Minibinder design against a DUF4224 domain-containing protein

A lone phenylalanine, set in a loop among helices, marked the binding site on the target, a DUF4224 domain-containing protein from Burkholderiales. The binder was a helical miniprotein of 74 residues. All structures and binding outcomes here were computed rather than measured.

Target sequence: MTSLLLSSDELHALTGYRMAARQLKALHQAGFHRARKGPTGAVILERAHYEAICAGVQQAKRPKVIPPVLNERGGRI

Starting binder: PSERELERMVERNAARAKSPEELIGILAEFTEYAVKYGMAEEFARVLKRVAERNPRVVRYAPIFRMEVLRKAAS

Predicted starting complex, target first:
Amino acid sequence: MTSLLLSSDELHALTGYRMAARQLKALHQAGFHRARKGPTGAVILERAHYEAICAGVQQAKRPKVIPPVLNERGGRI
Amino acid sequence: PSERELERMVERNAARAKSPEELIGILAEFTEYAVKYGMAEEFARVLKRVAERNPRVVRYAPIFRMEVLRKAAS
């Protein structure tokens, strides 16, 4: 069962940082506007918010067509 | 390719993207490449470093870091 909030390991995977201040900056810059520091100083990010932002990014790309790498050699893979 | 080669490829291709949609597609393509060739940790590091030099990547790097690391762990 998935937790309501992203875990410490998930936050590290997302941001590449262990420090809460750096995590929060990275999350806000990536559009996770609900990310915030909790009472203990750790970052809080709701899984539902994370999933909604990710779904929006997936909708931005074309379905079933991956844009080619930026050159004629790169073509579709 | 080495991690350095991967970083150069990602940086050059991301720098040439002309739209957010194109950039997302490029990053998605490299994500699939990294999973296929067992380079998830390398790509996760590369995404962080490229984002430091390309503000447009900052918005998407966390999502693709998570995606590549999750796919490699499954």

In the starting model, binder helix 4 supplied most of the interface, lying against target residues that included Ala13, Leu14, Phe32, Tyr50 and Val57, while helix 2 met the stretch from Val57 onward. Each step made one or more swaps in the parent sequence, meaning the best design up to that point.

Step 1 was Glu21Met, in binder helix 2, where the glutamate had rested against target Ala60. As a result of the swap, predicted affinity fell sharply. The variant had no reliable placement on the target. The lost negative charge may have mattered in this parent, though the Ala60 contact did not explain it.

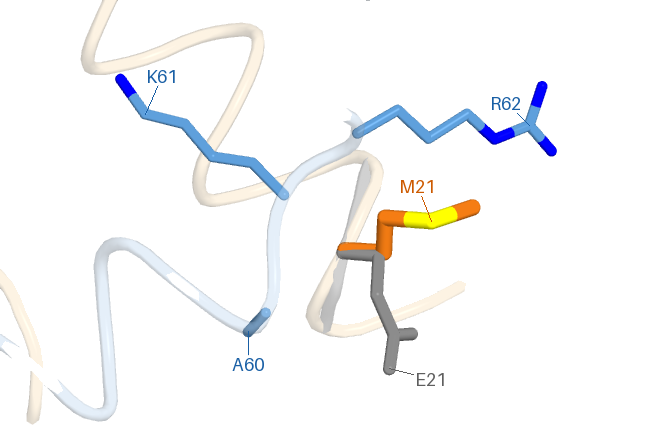
Glu21Met laid onto the parent's pose near target Ala60, Lys61 and Arg62, with the old side chain gray, the new one orange and target residues blue. In every panel, a dashed line is a polar contact in that particular model; the text counts only contacts that most of the models share.

Step 2, Pro62Tyr, replaced a helix 4 proline that sat against target Leu14 and Ala30. Compared with the parent sequence, predicted binding came out far worse. No dependable complex emerged, probably because a large aromatic ring could not fit the space occupied by the compact proline.

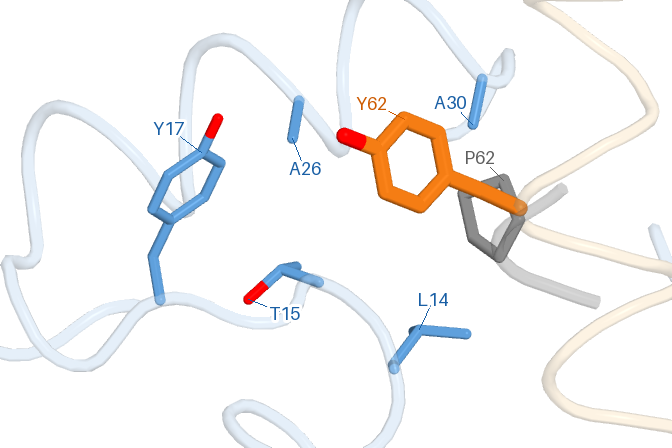
Pro62Tyr with target Leu14, Thr15, Tyr17, Ala26 and Ala30.

Step 3 was Glu29Phe+Arg65His. Binder Glu29 in helix 2 had touched target Ile66, while Arg65 in helix 4 lay on target Ala13 and hydrogen-bonded to the backbone of His12 and Ala13. The main finding was that the pair greatly weakened the modelled interaction. The binding geometry became uncertain. Histidine may have been too short to reach those backbone groups, but neither swap was tested alone.

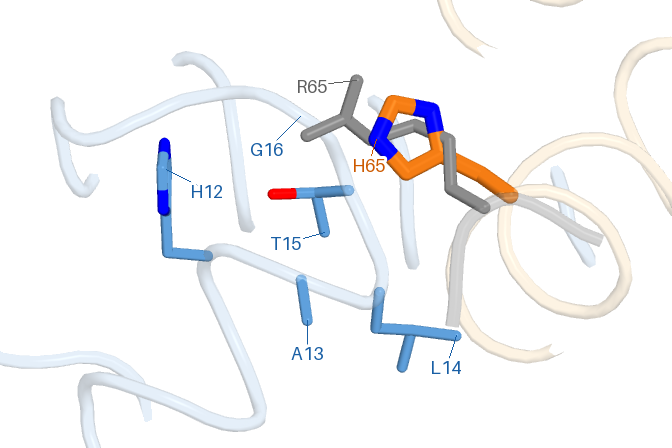
Arg65His with the target stretch from His12 to Gly16.

Step 4, Glu21Ala, trimmed the binder glutamate beside target Ala60 to a methyl group. The effect on predicted binding, judged against the parent sequence, was a large reduction. The binder could not be placed with confidence. Since a long and a short nonpolar residue fared alike, lost charge or polarity seemed a likelier cause than size.

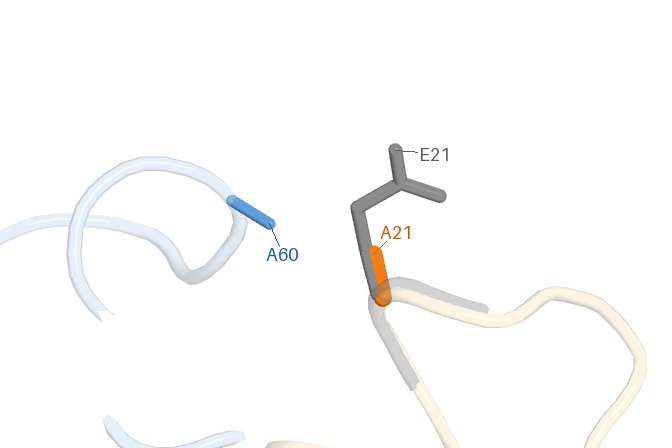
Glu21Ala laid onto the parent's pose beside target Ala60.

Step 5, Ala28Leu, enlarged a helix 2 residue that only grazed target Lys61. The swap was evaluated for predicted binding, and the call was neutral, so alanine stayed. The leucine did lie against Lys61, but extra contact with a flexible lysine presumably offered little.

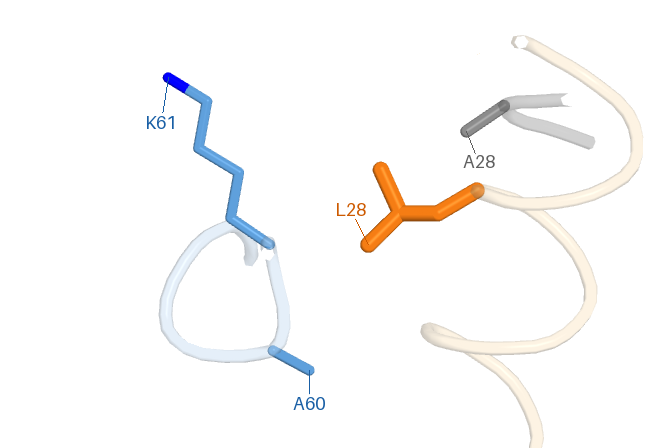
Ala28Leu with target Ala60 and Lys61.

Step 6 was Pro20Asp, at the start of helix 2, where the proline had no lasting contact with the target. Taken alone, the variant was predicted to bind more tightly, and it became the parent sequence. The aspartate made no regular contact either, so the interface did not explain the gain. A negative charge often stabilizes the amino end of a helix and may have done so here.

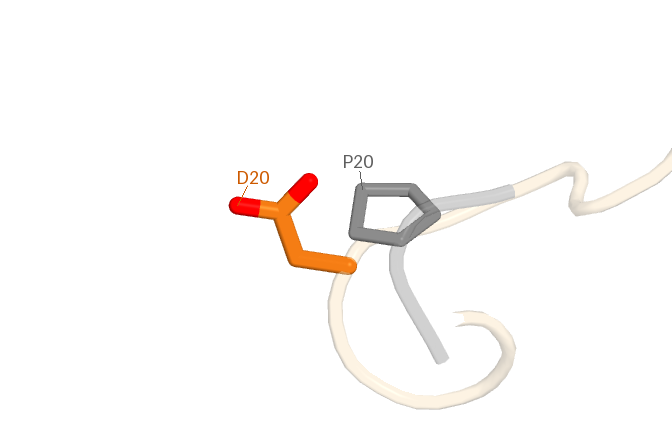
Pro20Asp, with no target residue near enough to be drawn.

Step 7, Ile63Leu, changed the helix 4 residue nestled among target Phe32, Cys54 and Val57. With this swap, computed affinity dropped steeply. The model offered no trustworthy bound arrangement. Leucine matches isoleucine in size and is similarly hydrophobic but branches one carbon farther out, which suggested that this patch was selective for shape.

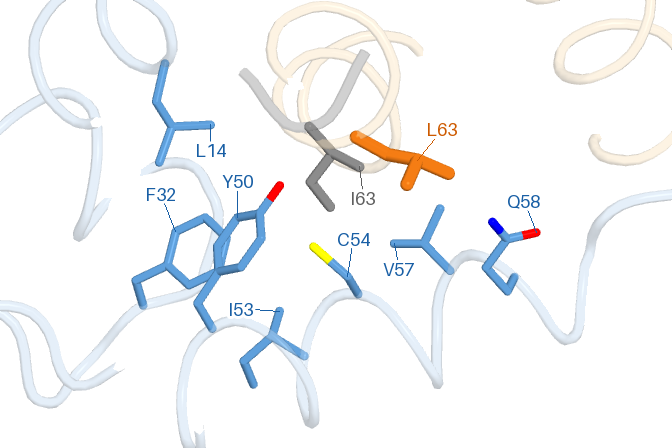
Ile63Leu among target residues including Phe32, Ile53, Cys54 and Val57.

Step 8 was Lys48Val, in helix 3. The lysine had hydrogen-bonded to the backbone of target Gly16 and leaned on Tyr17. Set against the parent sequence, the variant was better in predicted binding, and the swap was kept. Valine lost the hydrogen bond and only brushed target Thr15, Gly16 and Tyr17. Holding a long, charged side chain against this loop may have cost more than its bond returned.

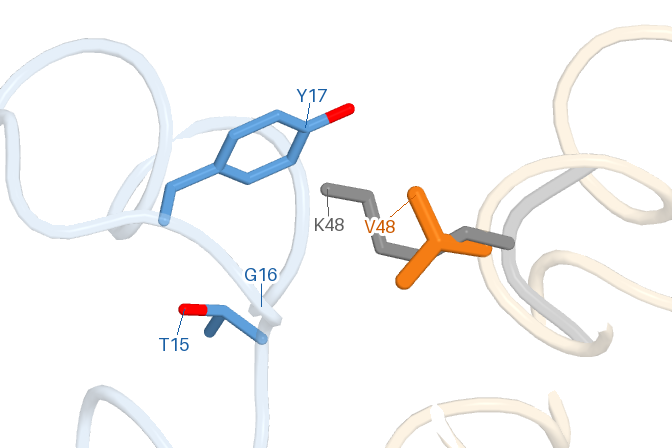
Lys48Val with target Thr15, Gly16 and Tyr17.

Step 9, Glu67Asp, shortened a helix 4 glutamate that formed a salt bridge with target Lys61 in the current parent. The point to note was that it left the predicted interaction about the same, and it was not adopted. Aspartate had no persistent target contact, so the bridge probably contributed little, as is common for ion pairs exposed to water.

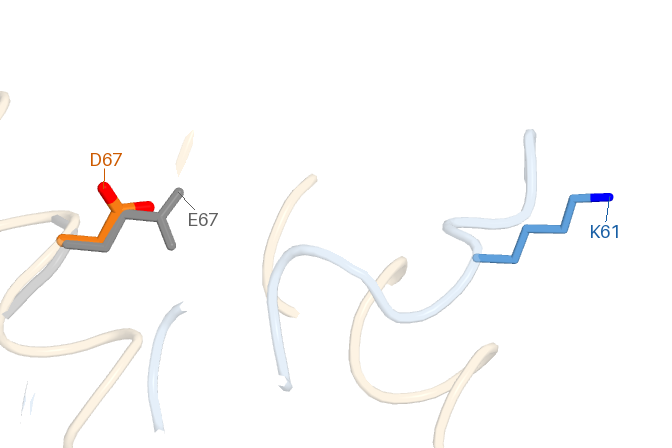
Glu67Asp with target Lys61.

Step 10, Ala51Gly, removed a methyl group from a helix 3 position with no consistent target contact. Its effect on computed binding, relative to the parent sequence, was an improvement, and it was carried forward. Glycine gained no contact and usually destabilizes helices, so the result had no clear structural explanation.

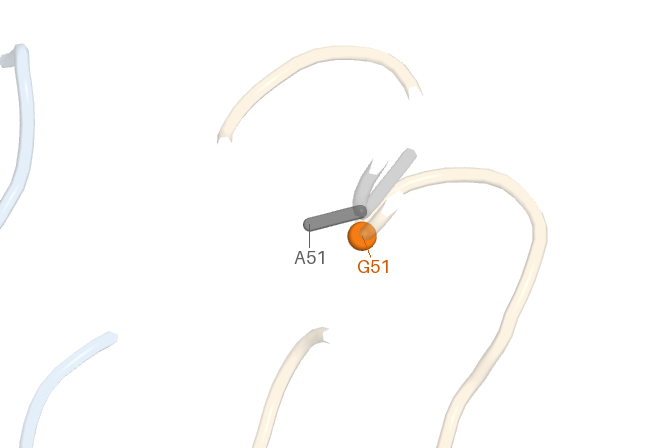
Ala51Gly, with no target residue within drawing range.

Step 11 was Ala61Leu, at a helix 4 alanine that lightly touched target Leu14. On evaluation of predicted binding, the call was strongly unfavorable. No well-defined complex was obtained. The leucine probably needed more room than the position allowed and kept helix 4 from seating.

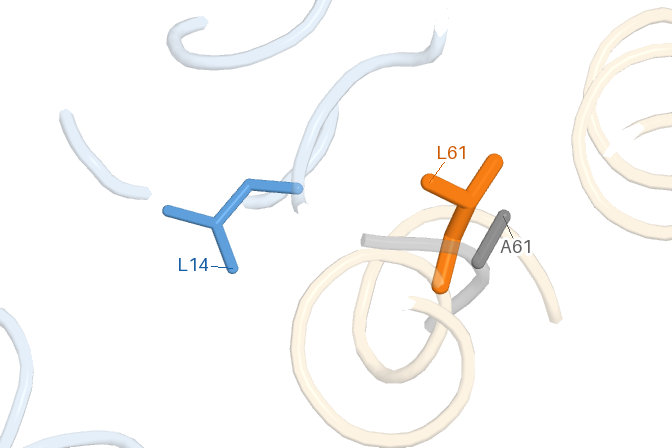
Ala61Leu with target Leu14.

Step 12, Met66Leu, replaced a helix 4 methionine lodged against target Glu10, Ala13, Leu14 and Tyr50. On its own, the swap was expected to give far looser binding than the parent sequence. The binder's position was no longer clear. A flexible, unbranched methionine could plausibly follow a surface that the shorter, forked leucine could not.

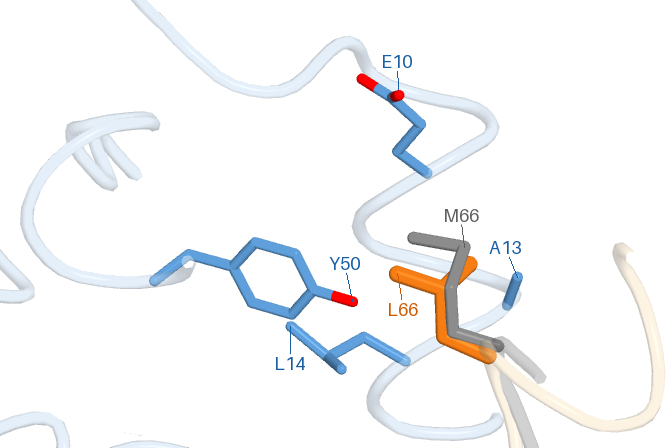
Met66Leu with target Glu10, Ala13, Leu14 and Tyr50.

Step 13 was Glu29Asn+Tyr33Arg, both in helix 2. In this parent, the glutamate just reached target Lys64 and the tyrosine had no stable target contact. As a result of the pair, predicted affinity increased, and both swaps entered the parent sequence. The pose shifted, with binder Asn29 skimming target Arg76 and binder Arg33 lying against target Ile77. The new arrangement may have held the target's C-terminal end better, though neither swap could be credited separately.

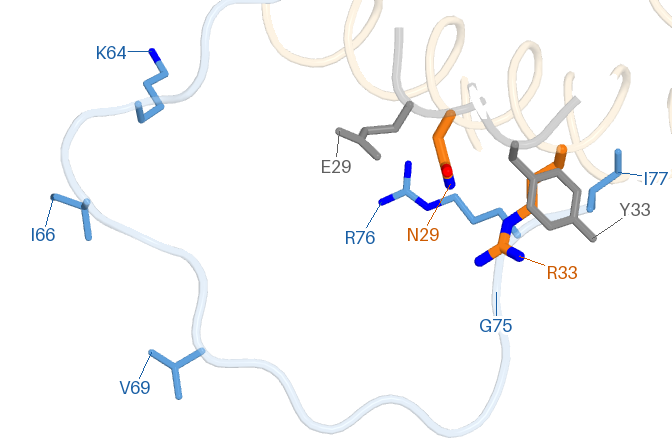
Glu29Asn+Tyr33Arg with target residues including Lys64, Arg76 and Ile77.

Step 14, Ile63Asn, put a polar amide where the binder's isoleucine now contacted target Phe32, Ile53, Cys54 and Val57. Next to the parent sequence, modelled binding was much worse. Asparagine kept only the Val57 contact, and binder Ile24 lost its own contact with that valine. Together with Ile63Leu, this suggested that the patch needed both a nonpolar side chain and a particular shape.

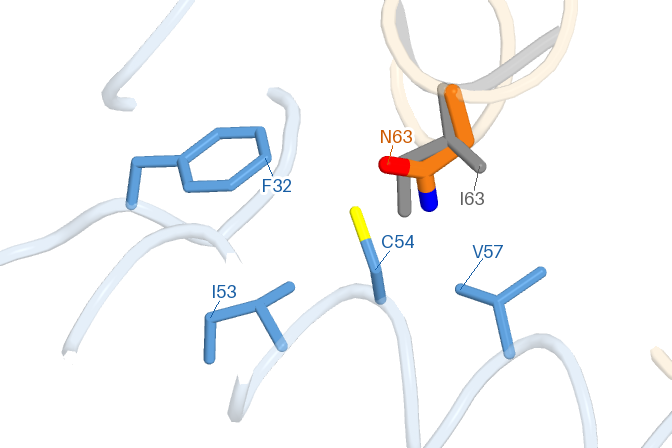
Ile63Asn with target Phe32, Ile53, Cys54 and Val57.

Step 15 was Arg59Leu, early in helix 4, where the arginine made only glancing contact with target Gln29 and Ala30. What stood out was that it severely weakened the predicted interaction. The variant had no convincing docked position. Such light contacts did not account for the loss, although a hydrophobic residue may have been poorly suited to the rim of the interface.

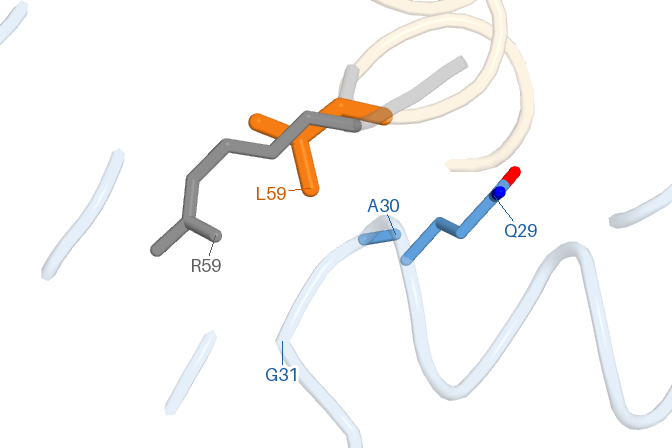
Arg59Leu with target Gln29, Ala30 and Gly31.

Step 16, Glu21Ser, replaced the helix 2 glutamate, which by then formed a salt bridge with target Lys64. The effect on predicted binding, judged against the parent sequence, was neutral, and glutamate stayed. Serine made only faint contact with target Ala60 and Lys64, so the bridge appeared dispensable. Its polarity may have served where methionine and alanine had not, or the neighboring binder Asp20 may have supplied the missing charge. The parent had changed in between, so these readings could not be separated.

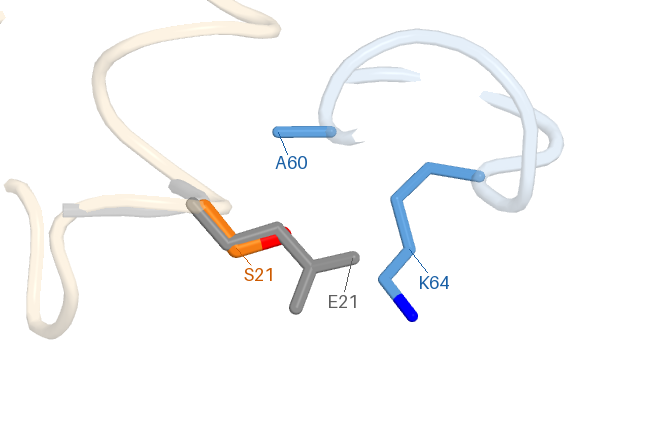
Glu21Ser with target Ala60 and Lys64.

The best design overall came from step 13 and carried Pro20Asp+Glu29Asn+Tyr33Arg+Lys48Val+Ala51Gly. Its predicted binding was far better than that of the starting binder, and its interface was modelled with confidence.

Final binder: PSERELERMVERNAARAKSDEELIGILANFTERAVKYGMAEEFARVLVRVGERNPRVVRYAPIFRMEVLRKAAS

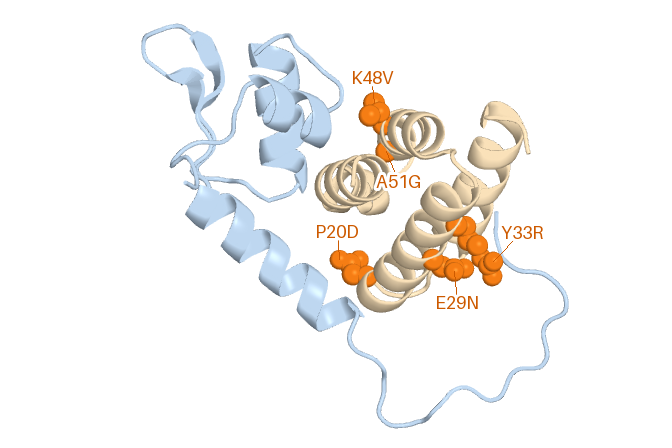
The whole final complex, with the target pale blue, the binder pale orange and the side chains that differ from the start as orange spheres.

Overall, the predictions favored a binder that kept the close fit of helix 4. That meant a compact Pro62 against target Leu14 and Ala30, a beta-branched hydrophobic Ile63 against target Phe32, Ile53, Cys54 and Val57, a flexible Met66 against target Leu14 and Tyr50, and a small Ala61. The best design also retained Arg65, which bonded to the target backbone but was changed only in a pair, and Arg70, whose salt bridge to target Glu10 went untested. Elsewhere, binder Ile24 and Phe64 covered target Val57 and Lys61, and binder Leu6, Phe30, Arg33 and Tyr37 gathered around target Ile77.

The favored changes all lay outside helix 4: aspartate at binder position 20, valine at 48, glycine at 51, and asparagine at 29 together with arginine at 33. Salt bridges to target Lys61 and Lys64 seemed optional. The predictions argued against nonpolar residues at binder position 21, at least in the starting background, against leucine at 59, against added bulk at 61 or 62, and against even a conservative leucine at 63 or 66.